Scientist: The target is a DUF2087 domain-containing protein from Streptomyces.

Target sequence: MDQLLAALADPERLRLYARVVLEDLTPSESESPEARKHLGRLVATGLVERLPDGSLRADPAVFRRARPEEPRPDVPRRLVGFFAGGRLTTIPVRPAVRRELLAHLTSTLFEGGRSYSEREVNDAFRTVHDDTSALRRYSIENGLLVRERDGSSYRRVAA

Starting minibinder: SSEEKVQELIKRIIKEAKEKSDISPEKAALIAEHFEAMFILVEGAVENGPNEDLENTFLIYLKAARKALEKYLGKKEAEKYLKEFEEILKEYAQ

Predicted starting complex, target first:
Amino acid sequence: MDQLLAALADPERLRLYARVVLEDLTPSESESPEARKHLGRLVATGLVERLPDGSLRADPAVFRRARPEEPRPDVPRRLVGFFAGGRLTTIPVRPAVRRELLAHLTSTLFEGGRSYSEREVNDAFRTVHDDTSALRRYSIENGLLVRERDGSSYRRVAA
Amino acid sequence: SSEEKVQELIKRIIKEAKEKSDISPEKAALIAEHFEAMFILVEGAVENGPNEDLENTFLIYLKAARKALEKYLGKKEAEKYLKEFEEILKEYAQ
Repeated sequence: MDQLLAALADPERLRLYARVVLEDLTPSESESPEARKHLGRLVATGLVERLPDGSLRADPAVFRRARPEEPRPDVPRRLVGFFAGGRLTTIPVRPAVRRELLAHLTSTLFEGGRSYSEREVNDAFRTVHDDTSALRRYSIENGLLVRERDGSSYRRVAA
Repeated sequence: SSEEKVQELIKRIIKEAKEKSDISPEKAALIAEHFEAMFILVEGAVENGPNEDLENTFLIYLKAARKALEKYLGKKEAEKYLKEFEEILKEYAQ
């Protein structure tokens, strides 16, 4: 996915891609050395297919092929793409999606009714992601972990 | 599932386009591909977070899908189906 999106980050290449998707690309637009380079990059990524007759077609199936092949077994389907090899690759930017992911992580990593030290919380989060302090902060902000009265330990909030 | 809802929506669109405009199988497949691409791009935004490249690519396919629906179904029906698709996407992305 990232490699495909990087190919579309160039404004001129994106413009040419749009022309292919809309079936508006003219021969004159495709002939300049700059256009041939951009279209060649689009073909190399699989975003555009060169047909046997020499014409070009956008191939949206490439986005499906770029999806993660193996989800983490216990991860809800809508969260699968945030994981690779059992580890979280990106903390979701959208608050509702981020909260759903954190609810999944905290329910998986922590037992209800047990207190954890900050080190134990960070160690648990490190099994899935390197930025453990971000995961801890977001979990507290979303009410999924609470800091205990001693100020140094944490408890998972019961569902 | 949301993917199943998208597929059912596509089937309804193609059925109506065949009835109203006798759309060719090739053009019907193109419409299906546009809706599938849009759904895949939303999956990518949910999976990897929003970014400008995903949004720009989505808008390209949205423009293409709207153009095709208006051609084969007219503006009123095109807007109806695009609104239904938007609701499926909203439910998925919650």

Nothing here is measured; all structures and effects on binding are a model's predictions.

The first candidate is Tyr61His, in the binder's third helix. The tyrosine hydrogen-bonds to target Tyr17 and rests against it, Val21 and Pro60. Does the mutation loosen the binder's hold?

Colleague: No, the predicted hold becomes far firmer, and this becomes the parent sequence. Histidine keeps the hydrogen bond and touches target Val21, Pro60 and Phe63. The binder shifts: its Glu3 pairs with target Arg67 and its Leu30 meets Pro60, although its Asp53 leaves Leu5 and its Glu33 trades a salt bridge with Arg57 for a spot near Asp59. The smaller ring may allow a better overall fit.

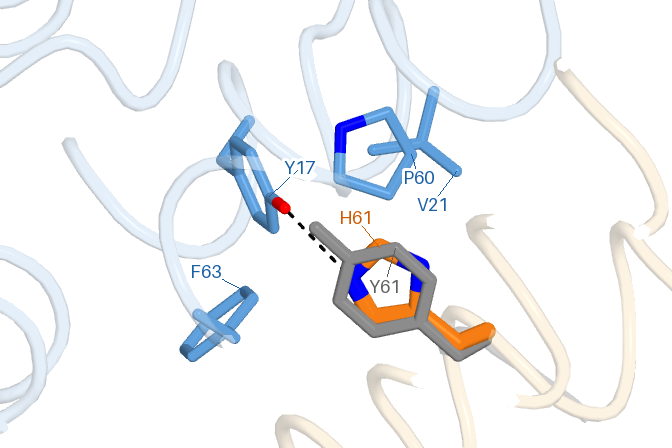
Tyr61His with target Tyr17, Val21, Pro60 and Phe63 in blue, the old side chain in gray and the new in orange, with the old binder laid onto the new pose. Throughout, dashed lines are the polar contacts of just the one model drawn; the discussion ignores those that don't recur across predictions.

Scientist: In the second helix, binder His34 only grazes target Val21 and Pro60. Is His34Val expected to increase affinity?

Colleague: No, a decrease is expected. Valine sits against target Pro60, but the binder moves and its His61 loses contact with both Val21 and Pro60. That loss probably outweighs the local gain.

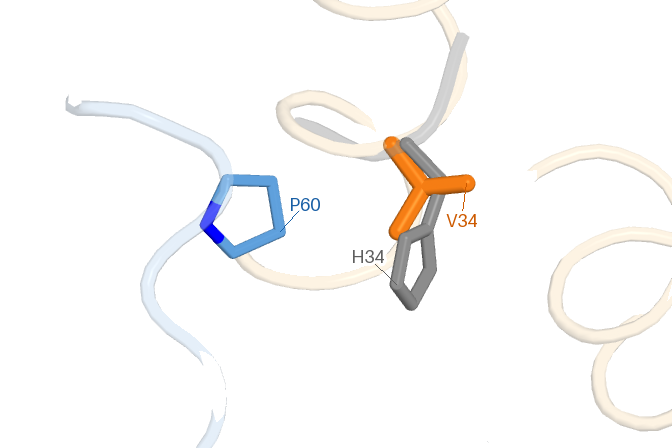
His34Val beside target Pro60, with the old binder laid onto the new pose.

Scientist: One turn along, binder Ala37 lies against target Phe63. Is Ala37Tyr likely to strengthen binding?

Colleague: No, it is predicted to weaken it greatly. The binder cannot be placed reliably, so its new contacts are unknown. A large ring probably cannot fit where a methyl group sits.

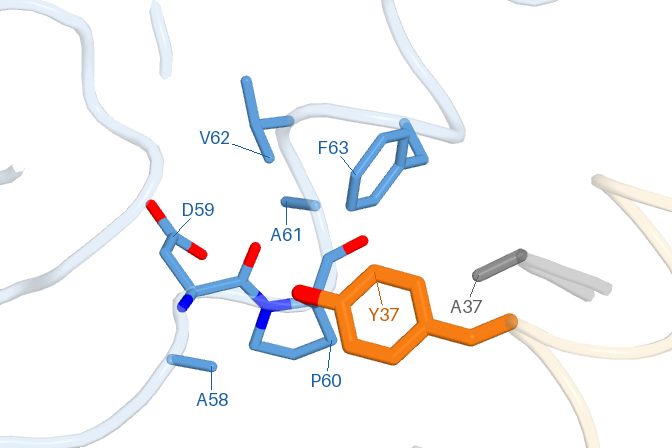
Ala37Tyr with the target stretch from Ala58 to Phe63.

Scientist: Binder Lys27, early in the second helix, forms a salt bridge with target Glu23. Does Lys27Arg reduce the hold?

Colleague: No, the modelled hold becomes firmer, and the mutation joins the parent sequence. Arginine makes the same bridge. Its broad guanidinium group may pair better with the carboxylate, though the contacts alone do not explain the gain.

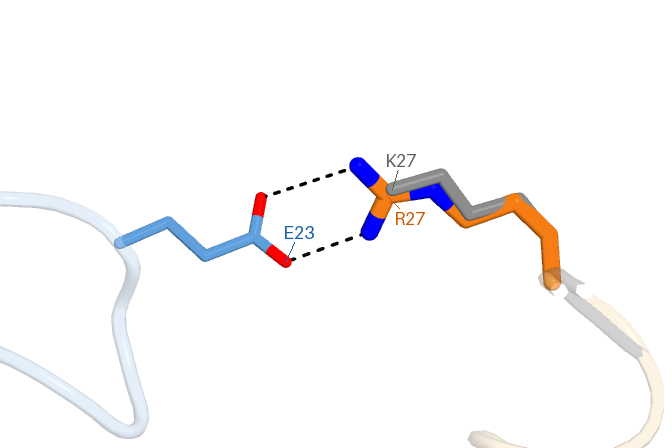
Lys27Arg beside target Glu23, with the old binder laid onto the new pose.

Scientist: Binder Leu41, in the second helix, leans on target Phe63. Should we expect Leu41Trp to raise affinity?

Colleague: No, a large decrease is expected, and no dependable arrangement of the complex emerges. The indole is presumably too bulky for the space beside that phenylalanine.

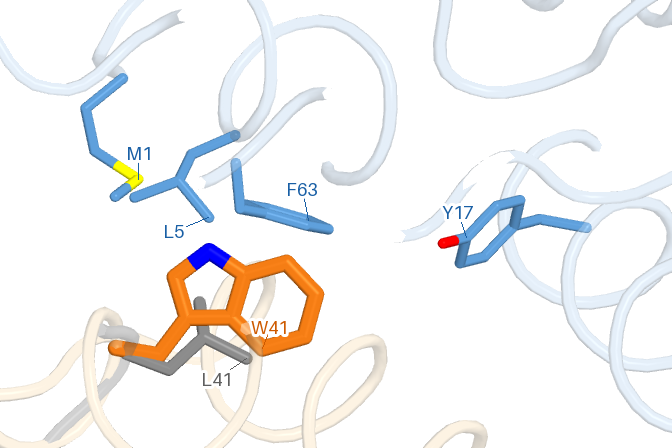
Leu41Trp laid onto the earlier pose, with target Met1, Leu5, Tyr17 and Phe63.

Scientist: Back at binder Ala37, which touches target Phe63, is Ala37Val likely to strengthen binding?

Colleague: No, much weaker binding is predicted. Valine reaches target Pro60 as well as Phe63, but binder Leu30 comes off Pro60, and binder Glu33 moves away from Asp59 and Ala61. Taken with the tyrosine, this suggests that even modest extra bulk wedges the surfaces apart.

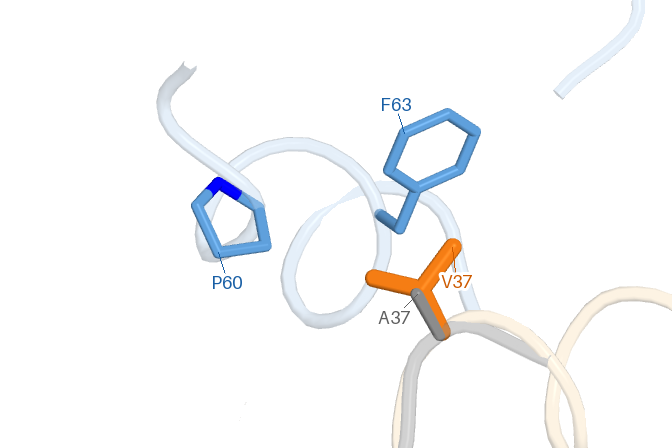
Ala37Val with target Pro60 and Phe63, the old binder laid onto the new pose.

Scientist: Binder Glu47, late in the second helix, just brushes target Val80. Does Glu47Ile weaken the grip?

Colleague: No, the predicted grip is about the same, and the parent sequence stays. Isoleucine only skims target Pro71, so this position seems too peripheral for a hydrophobic group to bury much surface.

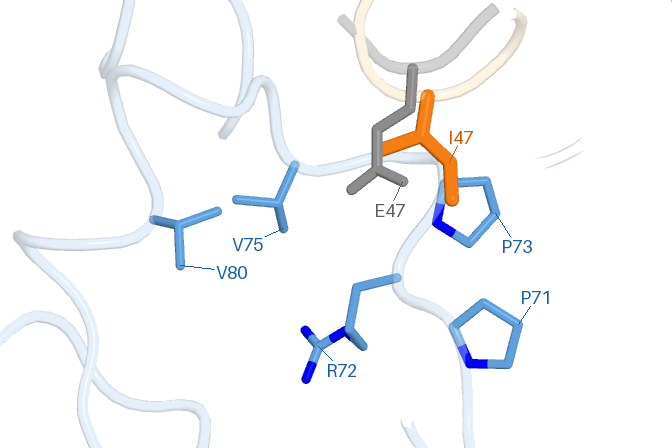
Glu47Ile with target Pro71, Arg72, Pro73, Val75 and Val80.

Scientist: Binder Glu36, midway along that helix, makes a salt bridge with target Arg64. Is Glu36Val expected to increase affinity?

Colleague: No, a steep drop is expected, with no trustworthy placement of the binder. Valine cannot pair with arginine, so the missing bridge is a likely cause.

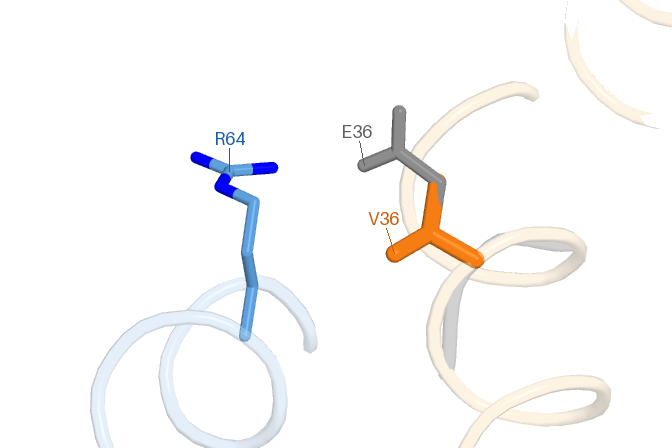
Glu36Val laid onto the earlier pose, beside target Arg64.

Scientist: Is Glu36Leu, replacing that same partner of target Arg64, likely to strengthen binding?

Colleague: No, binding is again predicted to be far weaker. The binder sits differently, and leucine finds no lasting contact. Leucine suits helices better than valine does, so the shared problem is probably the lost charge pair, which may help orient the binder.

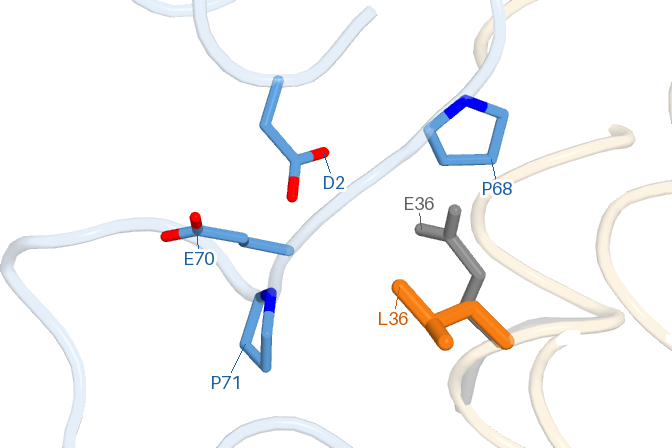
Glu36Leu with target Asp2, Pro68, Glu70 and Pro71, the old binder laid onto the new pose.

Scientist: Binder Ile40, in the second helix, nestles against target Phe63, Arg64 and Arg67, while binder Asp53, in the third, touches Ala9. Does Ile40Asp/Asp53Trp reduce the hold?

Colleague: Yes, the computed hold is greatly reduced. The new aspartate forms salt bridges with both target arginines and a hydrogen bond to the Arg64 backbone, but leaves Phe63, and binder Glu36 loses its own bridge. Tryptophan still touches only target Ala9. New charge pairs may not repay the lost hydrophobic contact, though either mutation could be responsible.

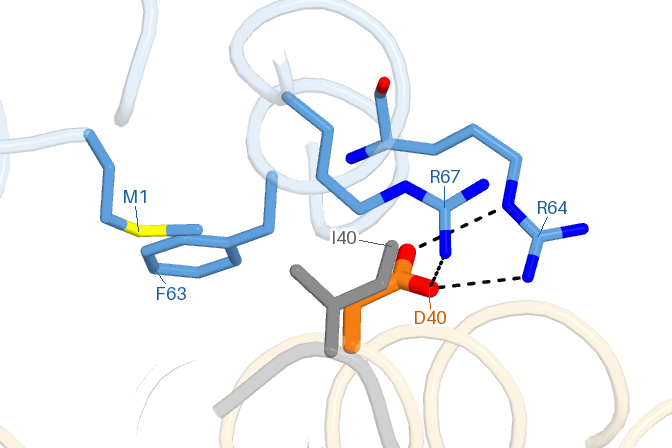
Ile40Asp with target Met1, Phe63, Arg64 and Arg67.

Scientist: Binder Glu3, in the first helix, pairs with target Arg67, and binder Leu59, in the third, has no consistent target contact. Is Glu3Lys/Leu59Ser likely to strengthen binding?

Colleague: No, the prediction is weaker binding. Lysine puts a positive charge near target Arg67, while serine stays off the interface. Repulsion is plausible, but serine could also destabilize the helix, and the two effects cannot be separated here.

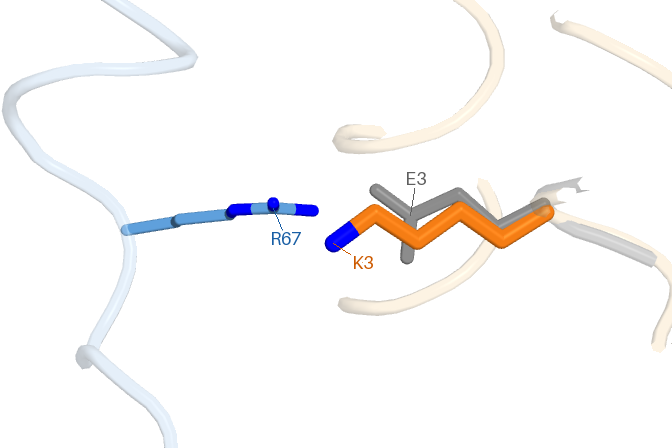
Glu3Lys beside target Arg67.

Scientist: Binder Ala29, in the second helix, has no regular partner on the target, and binder Asp53 touches Ala9. Is Ala29Lys/Asp53Val expected to increase affinity?

Colleague: Yes, an increase is expected, and both mutations enter the parent sequence. Valine contacts target Leu5, Leu8 and Ala9, a nonpolar patch that should suit it better than a carboxylate. Lysine makes no stable contact, but since they change together, valine cannot take sole credit.

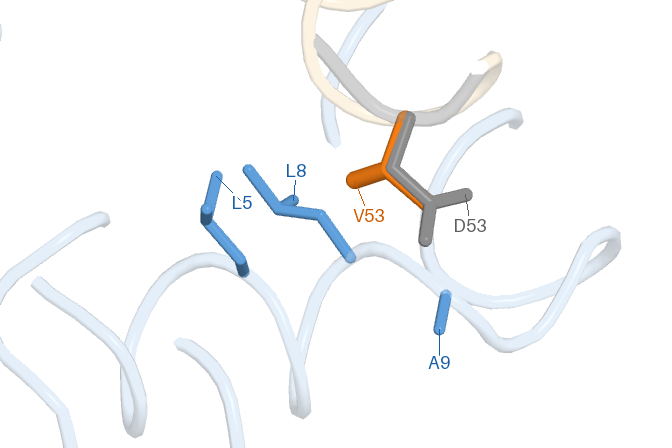
Asp53Val with target Leu5, Leu8 and Ala9, the old binder laid onto the new pose.

Scientist: Binder Asn56, in the third helix, rests on target Leu14. Does Asn56Met loosen the hold?

Colleague: No, the modelled hold is essentially unaffected, and asparagine stays. Methionine touches the same leucine, while binder Ile60 loses contact with target Tyr17. The longer, greasier side chain apparently brings no net benefit.

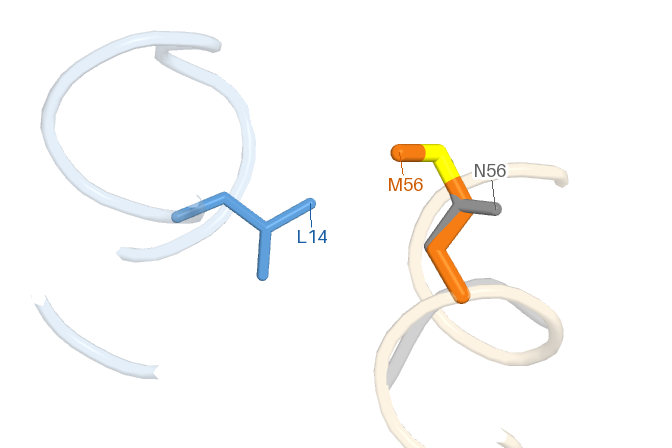
Asn56Met beside target Leu14.

Scientist: Returning to binder Glu3 and its bridge with target Arg67, is Glu3Leu expected to raise affinity?

Colleague: No, little change is expected, so glutamate remains. Leucine hardly reaches the arginine, which suggests the bridge is dispensable. The setback with Glu3Lys/Leu59Ser then more likely reflects repulsion, the serine, or both.

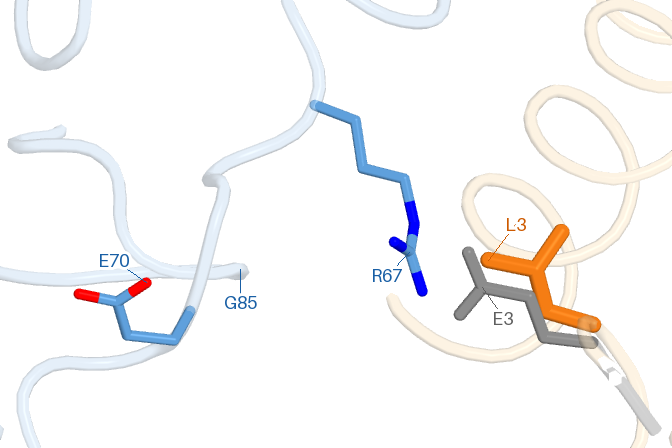
Glu3Leu with target Arg67, Glu70 and Gly85.

Scientist: Binder Ile60, in the third helix, fits against target Leu14, Tyr17, Ala18 and Val21. Is Ile60Asn likely to strengthen binding?

Colleague: No, it is predicted to weaken it severely. Asparagine keeps only target Ala18, and binder Lys63 loses Leu22, although binder His61 gains contact with target Phe63. A polar amide is probably a poor match for this hydrophobic helix face.

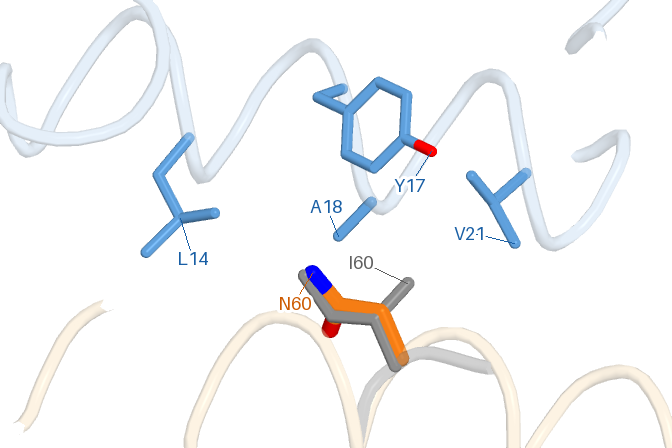
Ile60Asn with target Leu14, Tyr17, Ala18 and Val21.

Scientist: In the second helix, binder Glu33 touches target Pro60 and Ala61 near the like-charged Asp59, and binder Phe39 grazes Arg67. Does Glu33Thr/Phe39Leu reduce the hold?

Colleague: Yes, the predicted hold falls sharply. Threonine keeps target Pro60 and Ala61 without the charge conflict, and leucine has no persistent contact. These contacts do not explain so large a loss, and neither mutation can be singled out.

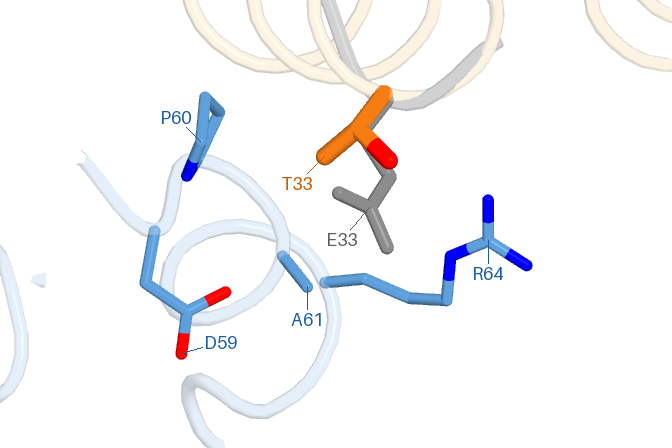
Glu33Thr with target Asp59, Pro60, Ala61 and Arg64.

Scientist: Binder Ile60 still contacts target Leu14, Tyr17, Ala18 and Val21. Is Ile60Val expected to increase affinity?

Colleague: No, about the same affinity is expected, and isoleucine is retained. Valine gives up target Leu14 but keeps the other three. Set beside asparagine, it suggests that nonpolar character matters more here than one extra carbon.

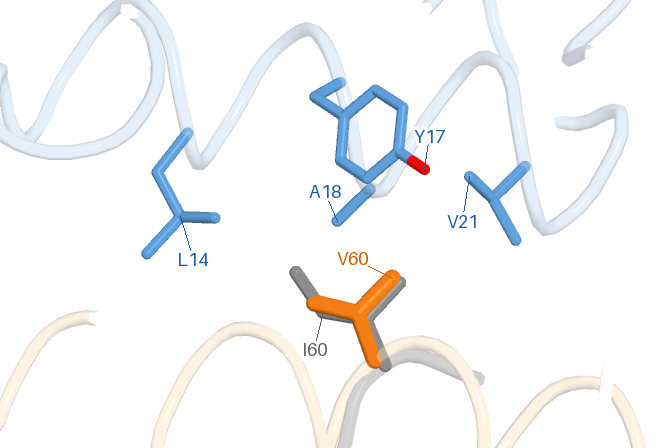
Ile60Val with target Leu14, Tyr17, Ala18 and Val21.

Scientist: Binder Leu41 meets target Phe63, and binder Val53 covers Leu5, Leu8 and Ala9. Is Leu41Tyr/Val53Ile likely to strengthen binding?

Colleague: No, far weaker binding is predicted. Both positions keep their partners, but binder Leu30, Thr57 and Ile60 lose target Pro60, Leu8 and Tyr17, respectively. Added bulk may pry the interface open. That would echo Leu41Trp, though the isoleucine could contribute too.

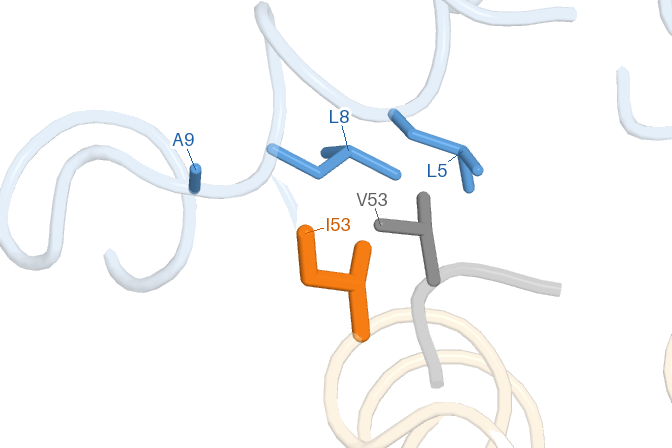
Val53Ile with target Leu5, Leu8 and Ala9.

Scientist: Which candidate is best overall?

Colleague: The one carrying Lys27Arg/Ala29Lys/Asp53Val/Tyr61His. Its interface is modelled with confidence, and it is predicted to bind far better than the starting design.

Final sequence: SSEEKVQELIKRIIKEAKEKSDISPERAKLIAEHFEAMFILVEGAVENGPNEVLENTFLIHLKAARKALEKYLGKKEAEKYLKEFEEILKEYAQ

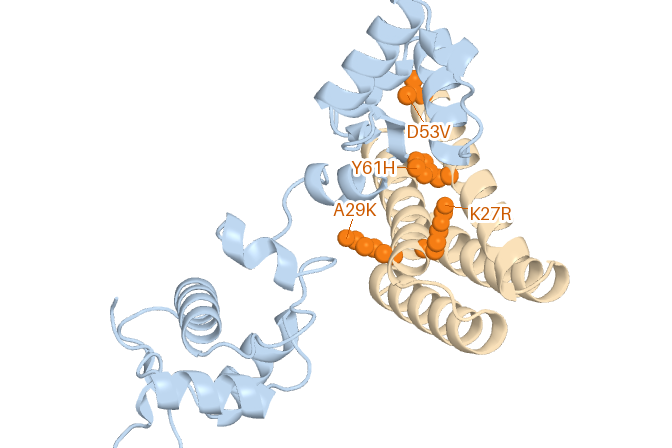
The whole final complex, with the target pale blue, the binder pale orange and the side chains that differ from the start as orange spheres.

Scientist: What does this target want from a binder?

Colleague: The predictions favor a closely fitted, mostly nonpolar face on two helices, bordered by salt bridges. On the binder's third helix, they prefer histidine to tyrosine at 61, hydrogen-bonded to target Tyr17, and isoleucine or valine at 60, against target Tyr17, Ala18 and Val21. Valine at 53 appears to suit target Leu5, Leu8 and Ala9, though that evidence comes from a paired change.

On the second helix, binder Ala37, Ile40 and Leu41 gather around target Phe63, with position 37 best kept small. Among the charges, the predictions favor binder Glu36 opposite target Arg64 and binder Arg27 opposite target Glu23. Binder Glu43 and Lys67 also bridge to target Arg67 and Asp24, but no candidate varies them. Binder positions 3, 47 and 56 accept a hydrophobic replacement without predicted gain.

The predictions argue against extra bulk at 37, large aromatic rings at 41, nonpolar replacements at 36 and a polar amide at 60. Paired changes also cast doubt on an acid at 40, a positive charge at 3, and the Glu33Thr/Phe39Leu combination.